Interviewer: The target is a DUF6968 domain-containing protein from Nocardia, with this sequence: MAGWNQLFIAQRELRRGPGSPILVSIGLPYKVDSSTWRAPVRIEGIQDDDPFDEAASGSDSVEALINSLKLIAAVTDSWNVDNSITWNDKTDLGFSPS

The starting design is an 80-residue helical minibinder: SEERRRIIEEAIRVLRRVERIIREDGIVLGIEAAIIRYAKKTLVRAERGETSIRTLEFVLRLLRYVLRRALRRRRRRRAA

Modelled complex:
Amino acid sequence: MAGWNQLFIAQRELRRGPGSPILVSIGLPYKVDSSTWRAPVRIEGIQDDDPFDEAASGSDSVEALINSLKLIAAVTDSWNVDNSITWNDKTDLGFSPS
Amino acid sequence: SEERRRIIEEAIRVLRRVERIIREDGIVLGIEAAIIRYAKKTLVRAERGETSIRTLEFVLRLLRYVLRRALRRRRRRRAA
């Protein structure tokens, strides 16, 4: 992922108690090759080390964005084993449309 | 520490199993590939002692999530 094109187009702040917030960001989808697009995902504050910083792939930019939301849901669910992470004081973090 | 090493070894075992299933079945979804890339990078850092045990437990949970998806997909294809 090129640093200049790491513009984040959507963000959500999550909380884990009184500590530092968890910041979830989605970047502008970009084309990798003739059949593959990627939508960057960055999640900061979910762990002590480095942010989660990977891109979800799709066959077009829309599929990549949809997959970015699925990736966020999977990552946050895997971290949130004790239900201590909230969004607007709710344990439903809002990344899995129902 | 011995606990740290056990988690790393388990994560590597799960990763290898995931990669084998993906190779054999020829199918990997975009979110699975992203998780695998993250896990590989984090395990390299872990070998250098640069990760917490909490991060390693997180990586292991993510890899197990991918494994469950791969196995479920395999079962559906073999049942059809």
């Amino acid at each position: 992922m090129a640093g200049w094109n790491q513009l984040f187009i959507a963000q959500r702040e999550l909380r884990r108690g009184p500590g530092s917030p968890i910041l979830v960001s989605i970047g502008l989808p970009y084309k990798v090759d003739s059949s593959t697009w990627r939508a960057p995902v960055r999640i900061e504050g979910i762990q002590d080390d480095d942010p989660f910083d990977e891109a979800a792939s799709g066959s077009d930019s829309v599929e990549a964005l949809i997959n970015s939301l699925k990736l966020i849901a999977a990552v946050t669910d895997s971290w949130n084993v004790d239900n201590s992470i909230t969004w607007n004081d709710k344990t439903d973090l809002g990344f899995s449309p129902s | 520490s011995e606990e740290r090493r056990r988690i790393i070894e388990e994560a590597i075992r799960v990763l290898r199993r995931v990669e084998r299933i993906i190779r054999e079945d020829g199918i990997v979804l975009g979110i699975e590939a992203a998780i695998i890339r993250y896990a590989k990078k984090t395990l390299v850092r872990a070998e250098r002692g640069e990760t917490s045990i909490r991060t390693l437990e997180f990586v292991l949970r993510l890899l197990r999530y991918v494994l469950r998806r791969a196995l479920r997909r395999r079962r559906r294809r073999r049942a059809a």

Where does it sit on the target?

Designer: Its second and third helices cover a largely nonpolar helical face, including target L71, A74, V75 and W79, and reach a neighbouring loop and strand bearing acidic D49, D50 and E54. All structures and binding changes here are computed predictions, not measurements.

Interviewer: Take A34I+R45W+L62A. Binder A34 rests on target L71, R45 forms salt bridges with D49 and D50, and L62 lies against V75 and S78. Do the edits raise, lower or preserve predicted binding?

Designer: They lower it sharply, and the binder has no reliable placement. Crowding, lost charge pairing or lost packing could each be responsible. The starting design remains the baseline.

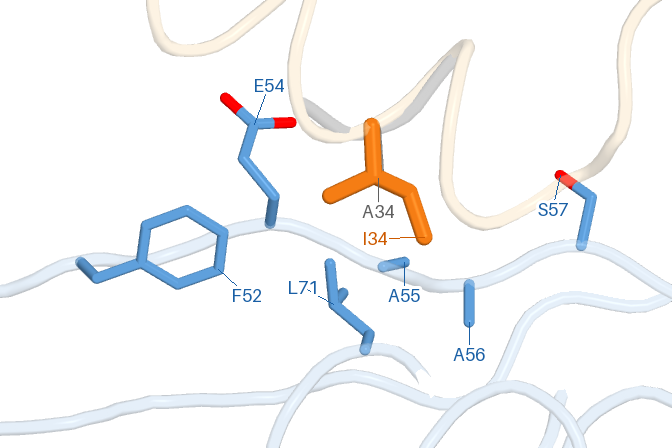
A34I overlaid on the earlier pose near target F52, E54 and L71, with the old side chain gray, the new one orange and target residues blue. In every panel, a dashed line is a polar contact in that particular model; the text counts only contacts that most of the models share.

Interviewer: In R61S+R76A, binder R61 hydrogen-bonds to the backbone of target S78 and touches V81, while R76 has no lasting contact. Is the change favourable?

Designer: No, it is predicted to be very unfavourable, leaving the pose uncertain. Serine may be too short to replace R61, though the edits aren't separated here.

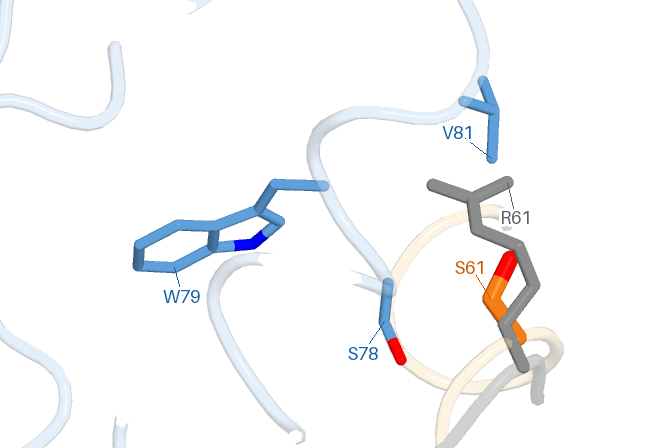
R61S beside target S78, W79 and V81.

Interviewer: Binder K41 makes a salt bridge with target E54. Does K41R weaken or strengthen binding?

Designer: Neither; predicted binding is about steady. Arginine keeps the bridge and adds a hydrogen bond to the backbone of target D53, while binder Y38 slips off E54. Either positive side chain seems to serve, and the baseline keeps lysine.

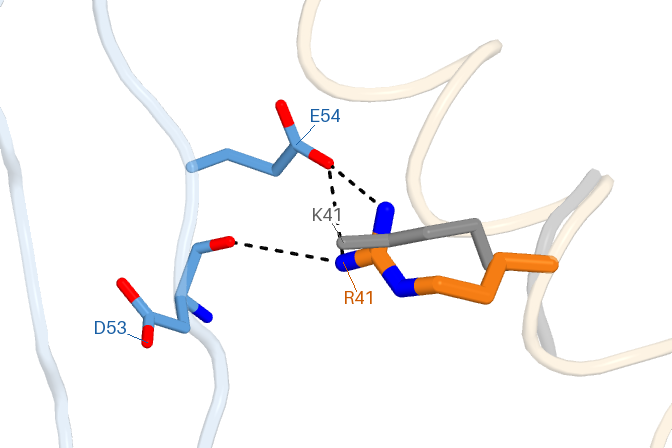
K41R with target D53 and E54.

Interviewer: R61V replaces only the arginine reaching target S78 and V81. Is this variant tighter or looser than the baseline?

Designer: Much looser in the prediction, with no dependable pose. Valine is short and its side chain cannot hydrogen-bond, which suggests that this position needs arginine's reach or polar tip.

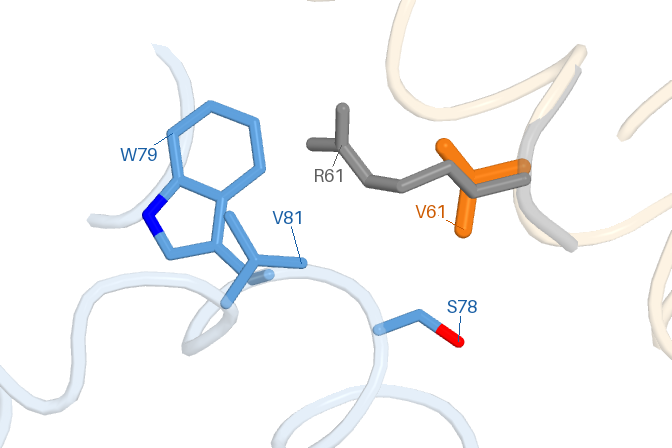
R61V near target S78, W79 and V81.

Interviewer: Binder I31 nestles against target N67, K70 and L71, T51 grazes D49, and R61 meets S78 and V81. Briefly, how does I31E+T51A+R61Q change binding?

Designer: It erodes predicted binding, and the placement becomes unreliable. A carboxylate may be costly against nonpolar target L71, but losing the arginine could also explain it.

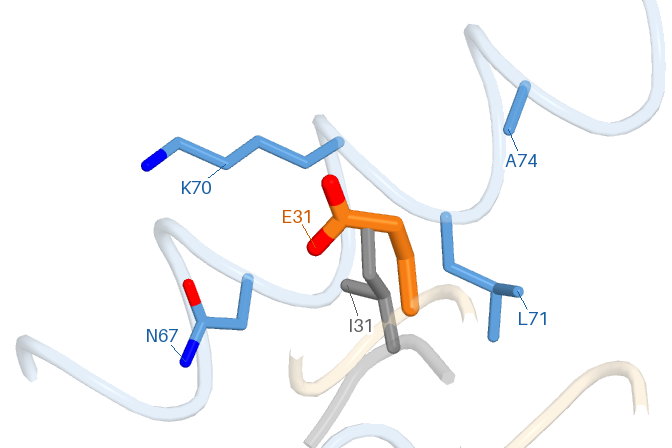
I31E among target N67, K70, L71 and A74.

Interviewer: R45Y swaps the arginine paired with target D49 and D50 for tyrosine. Good idea or bad idea for binding?

Designer: Bad idea; modelled binding drops steeply, and no clear pose emerges. A neutral ring cannot make those salt bridges, which probably help anchor the binder to the acidic loop.

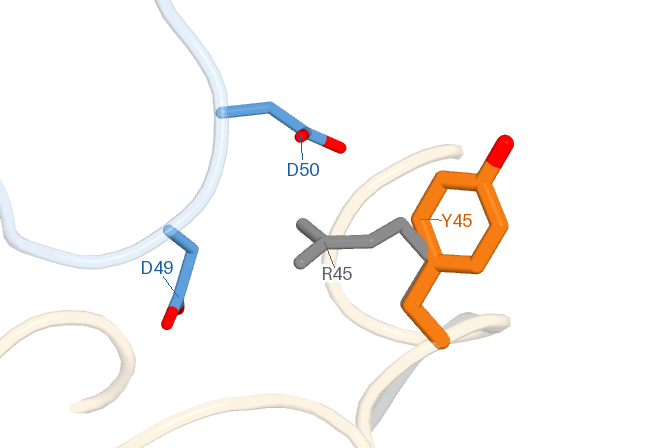
R45Y superimposed on the earlier pose, beside target D49 and D50.

Interviewer: R45G removes that salt-bridging side chain altogether. Does it raise, lower or preserve predicted binding?

Designer: It lowers it. The binder sits differently, and glycine makes no lasting contact. Since both a bulky and a tiny replacement suffer, the missing positive charge is the likely common cause.

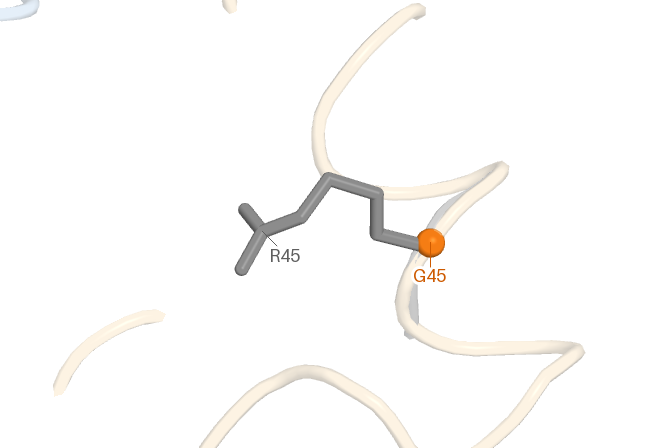
R45G, with the old binder laid onto the variant's pose.

Interviewer: Binder F58 lies against target V75, S78 and W79. Is F58K a favourable change?

Designer: Yes, the prediction is favourable, and this variant becomes the baseline. Lysine still leans on target W79, with a backbone hydrogen bond there, and hydrogen-bonds to the backbone of I46. Its carbon chain plausibly preserves some packing while its amine adds polar bonding, outweighing the like charge of nearby target R16.

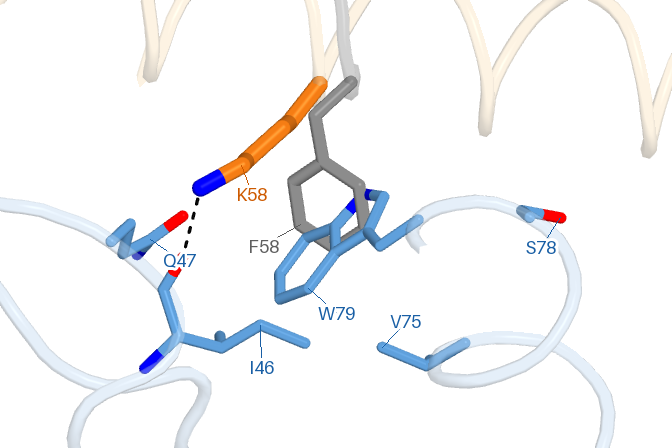
F58K amid target I46, Q47, V75, S78 and W79.

Interviewer: Binder L62 now touches target V75, S78 and W79. Does L62E weaken or strengthen binding?

Designer: It greatly weakens predicted binding, leaving no trustworthy pose. Glutamate would probably have to shed water in this greasy patch without a positive partner to compensate.

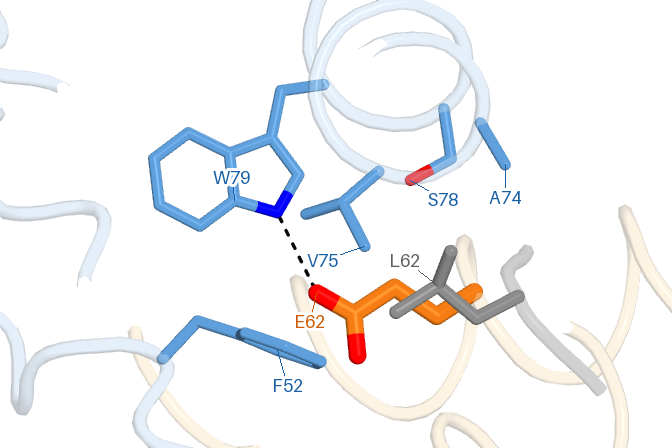
L62E facing target F52, V75, S78 and W79.

Interviewer: Binder A34 contacts target L71, and Y65 contacts A74. Binder R37 pairs with target E54 and bonds to the A55 backbone, close to positively charged R38. Is A34L+R37V+Y65R tighter or looser than the baseline?

Designer: Far looser, as modelled, with an unresolved placement. Leucine may crowd the interface, valine gives up the salt bridge, and arginine brings charge to a nonpolar contact. None can be singled out.

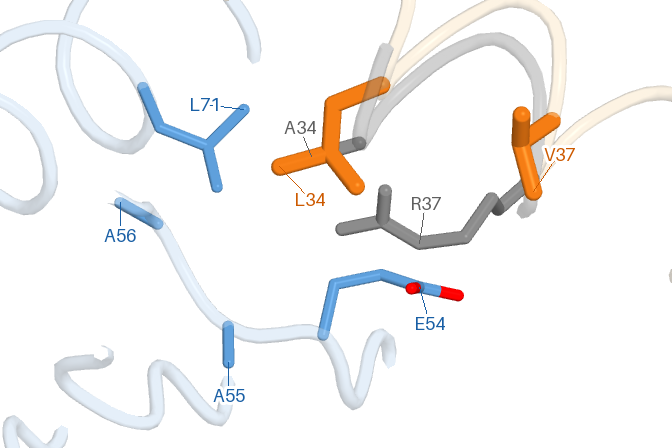
A34L+R37V near target E54, A55, A56 and L71.

Interviewer: Binder G30 has no regular partner, while R61 still meets target S78 and V81. How does G30P+R61Q change binding?

Designer: It leaves predicted binding roughly as is, so the baseline stays. Proline touches target N67, and glutamine only brushes S78, W79 and V81. Binder K41 gains packing against target E54 as Y38 loses it. A gain from proline might be offsetting a loss from glutamine.

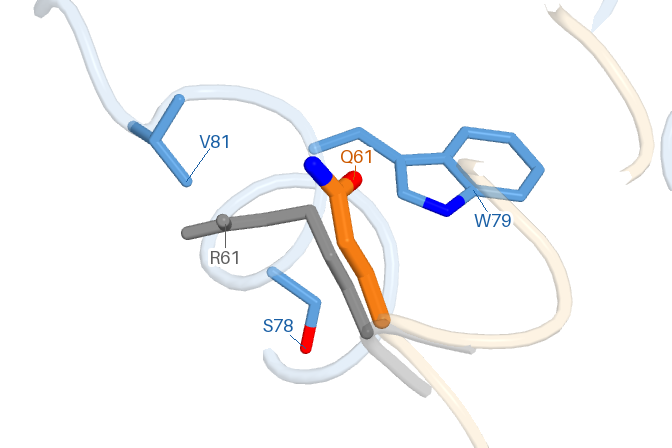
R61Q alongside target S78, W79 and V81.

Interviewer: Binder Y38 hydrogen-bonds to target Q47 and lies against F52, E54 and W79. Binder E50 skims target D49, and L62 meets V75, S78 and W79. Y38F+E50P+L62F: good idea or bad?

Designer: Bad idea; computed binding falls a long way. F38 keeps the packing without the hydrogen bond, P50 has no stable contact, and F62 adds target F52 to leucine's partners. These modest contact changes don't explain so large a drop.

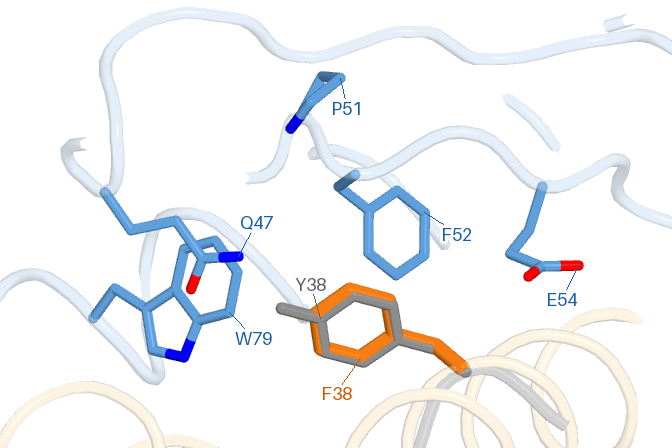
Y38F surrounded by target Q47, P51, F52, E54 and W79.

Interviewer: Binder I27 and G30 lack lasting contacts, and T55 now touches and hydrogen-bonds to target D49. Does I27G+G30P+T55V raise, lower or preserve predicted binding?

Designer: It raises it, and all three edits enter the baseline. G27 remains without a partner, P30 meets target N67, and V55 rests on Q47 and D50. Binder K58 gains packing against target I46, while Y38 loses it against E54. Glycine may relax the binder's loop, proline may steady the start of its second helix, and valine may fit the target's loop better, but the credit belongs to the set.

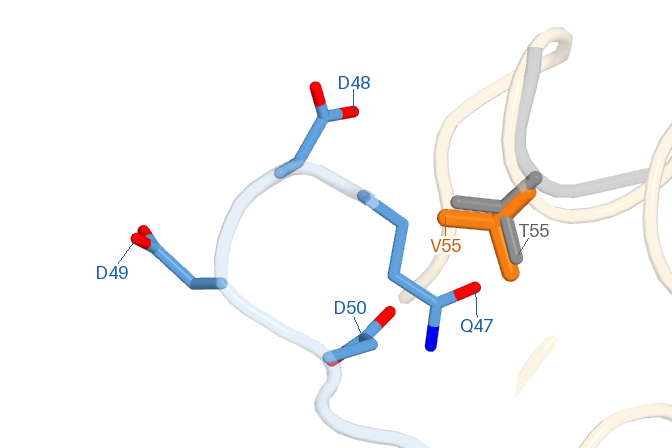
T55V next to target Q47, D48, D49 and D50.

Interviewer: In this baseline, binder R61 just lies against target V81. Is R61Q favourable on its own?

Designer: No, it is predicted to be unfavourable, so arginine stays. Glutamine again only grazes target S78, W79 and V81, suggesting that arginine's length matters even without its hydrogen bond. That fits the idea that proline masks this cost in G30P+R61Q.

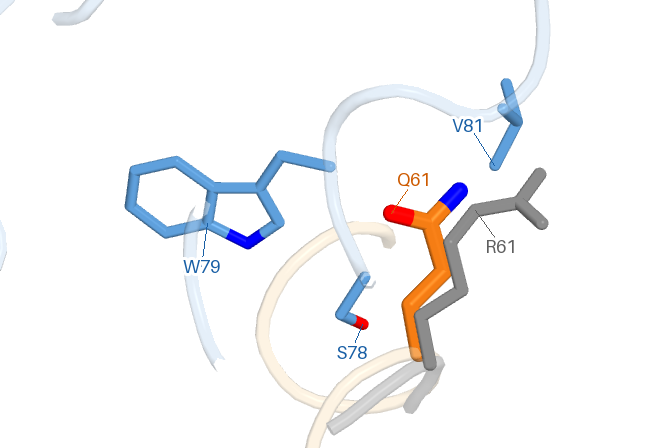
R61Q with target S78, W79 and V81 nearby.

Interviewer: Binder Y38 bonds to target Q47 and touches F52. Binder K58, near target R16, rests on I46 and W79, with a backbone hydrogen bond to the latter. Does Y38W+K58T weaken or strengthen binding?

Designer: It weakens modelled binding severely, and no convincing pose remains. Tryptophan may be too bulky, threonine too short, or both.

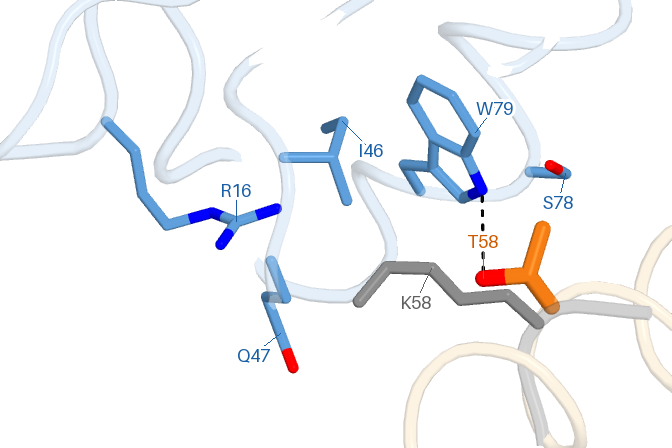
K58T among target R16, I46, Q47, S78 and W79.

Interviewer: Binder I7, in the first helix, has no steady partner on the target, while I31 touches target K70 and L71. Is I7V+I31V tighter or looser than the baseline?

Designer: Tighter, by prediction, and both edits are kept. V31 touches the same residues and V7 still none, so the contacts don't explain the gain. A smaller side chain might let the helices settle better, but either edit could be responsible.

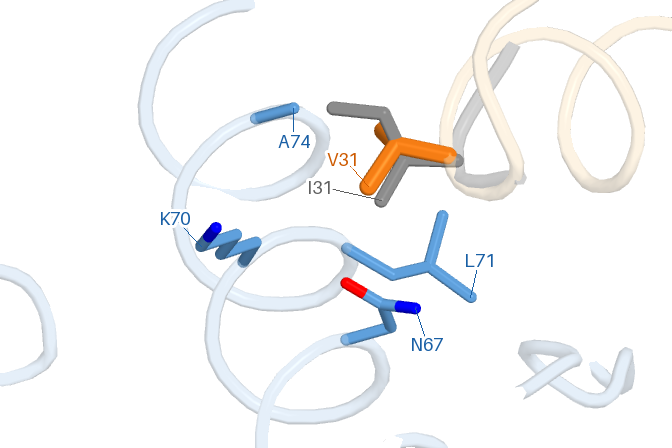
I31V beside target N67, K70, L71 and A74.

Interviewer: Which design comes out best overall?

Designer: The one carrying I7V+I27G+G30P+I31V+T55V+F58K, which has a confidently modelled interface and is predicted to bind far better than the start: SEERRRVIEEAIRVLRRVERIIREDGGVLPVEAAIIRYAKKTLVRAERGETSIRVLEKVLRLLRYVLRRALRRRRRRRAA

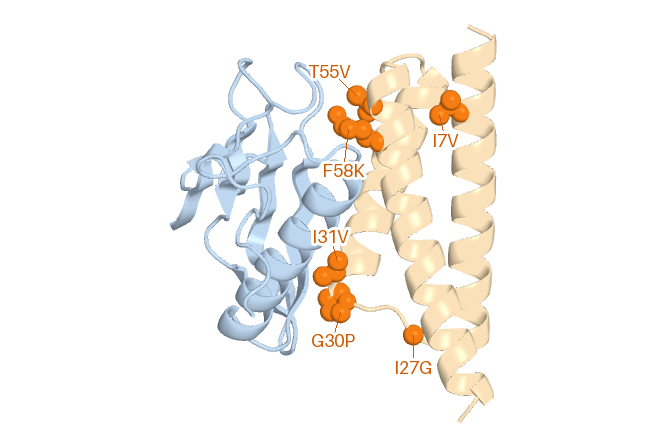
The final complex, with the target pale blue, the binder pale orange and side chains that differ from the start as orange spheres.

Interviewer: So what does this target want from a binder?

Designer: The predictions favour nonpolar side chains against its helical face: binder V31, A34 and I35 on target L71, L62 on V75, W79 and neighbouring F52, and Y65 on A74. Binder Y38 also covers target F52. The acidic edge suits positive charges, with binder R37 and either lysine or arginine at 41 pairing with target E54, and R45 with D50.

At binder position 58, lysine does better than phenylalanine beside target I46 and W79, and at 61 a long arginine is preferred against V81. Binder P30 on target N67 and V55 on Q47 and D50 are favoured as a set with G27, as is V31 together with V7.

The predictions argue against removing the charge at binder position 45, shortening 61 or putting an acid at 62. Larger residues at 34, an acid at 31 and other rings at 38 also look risky, though those appear only in combined edits.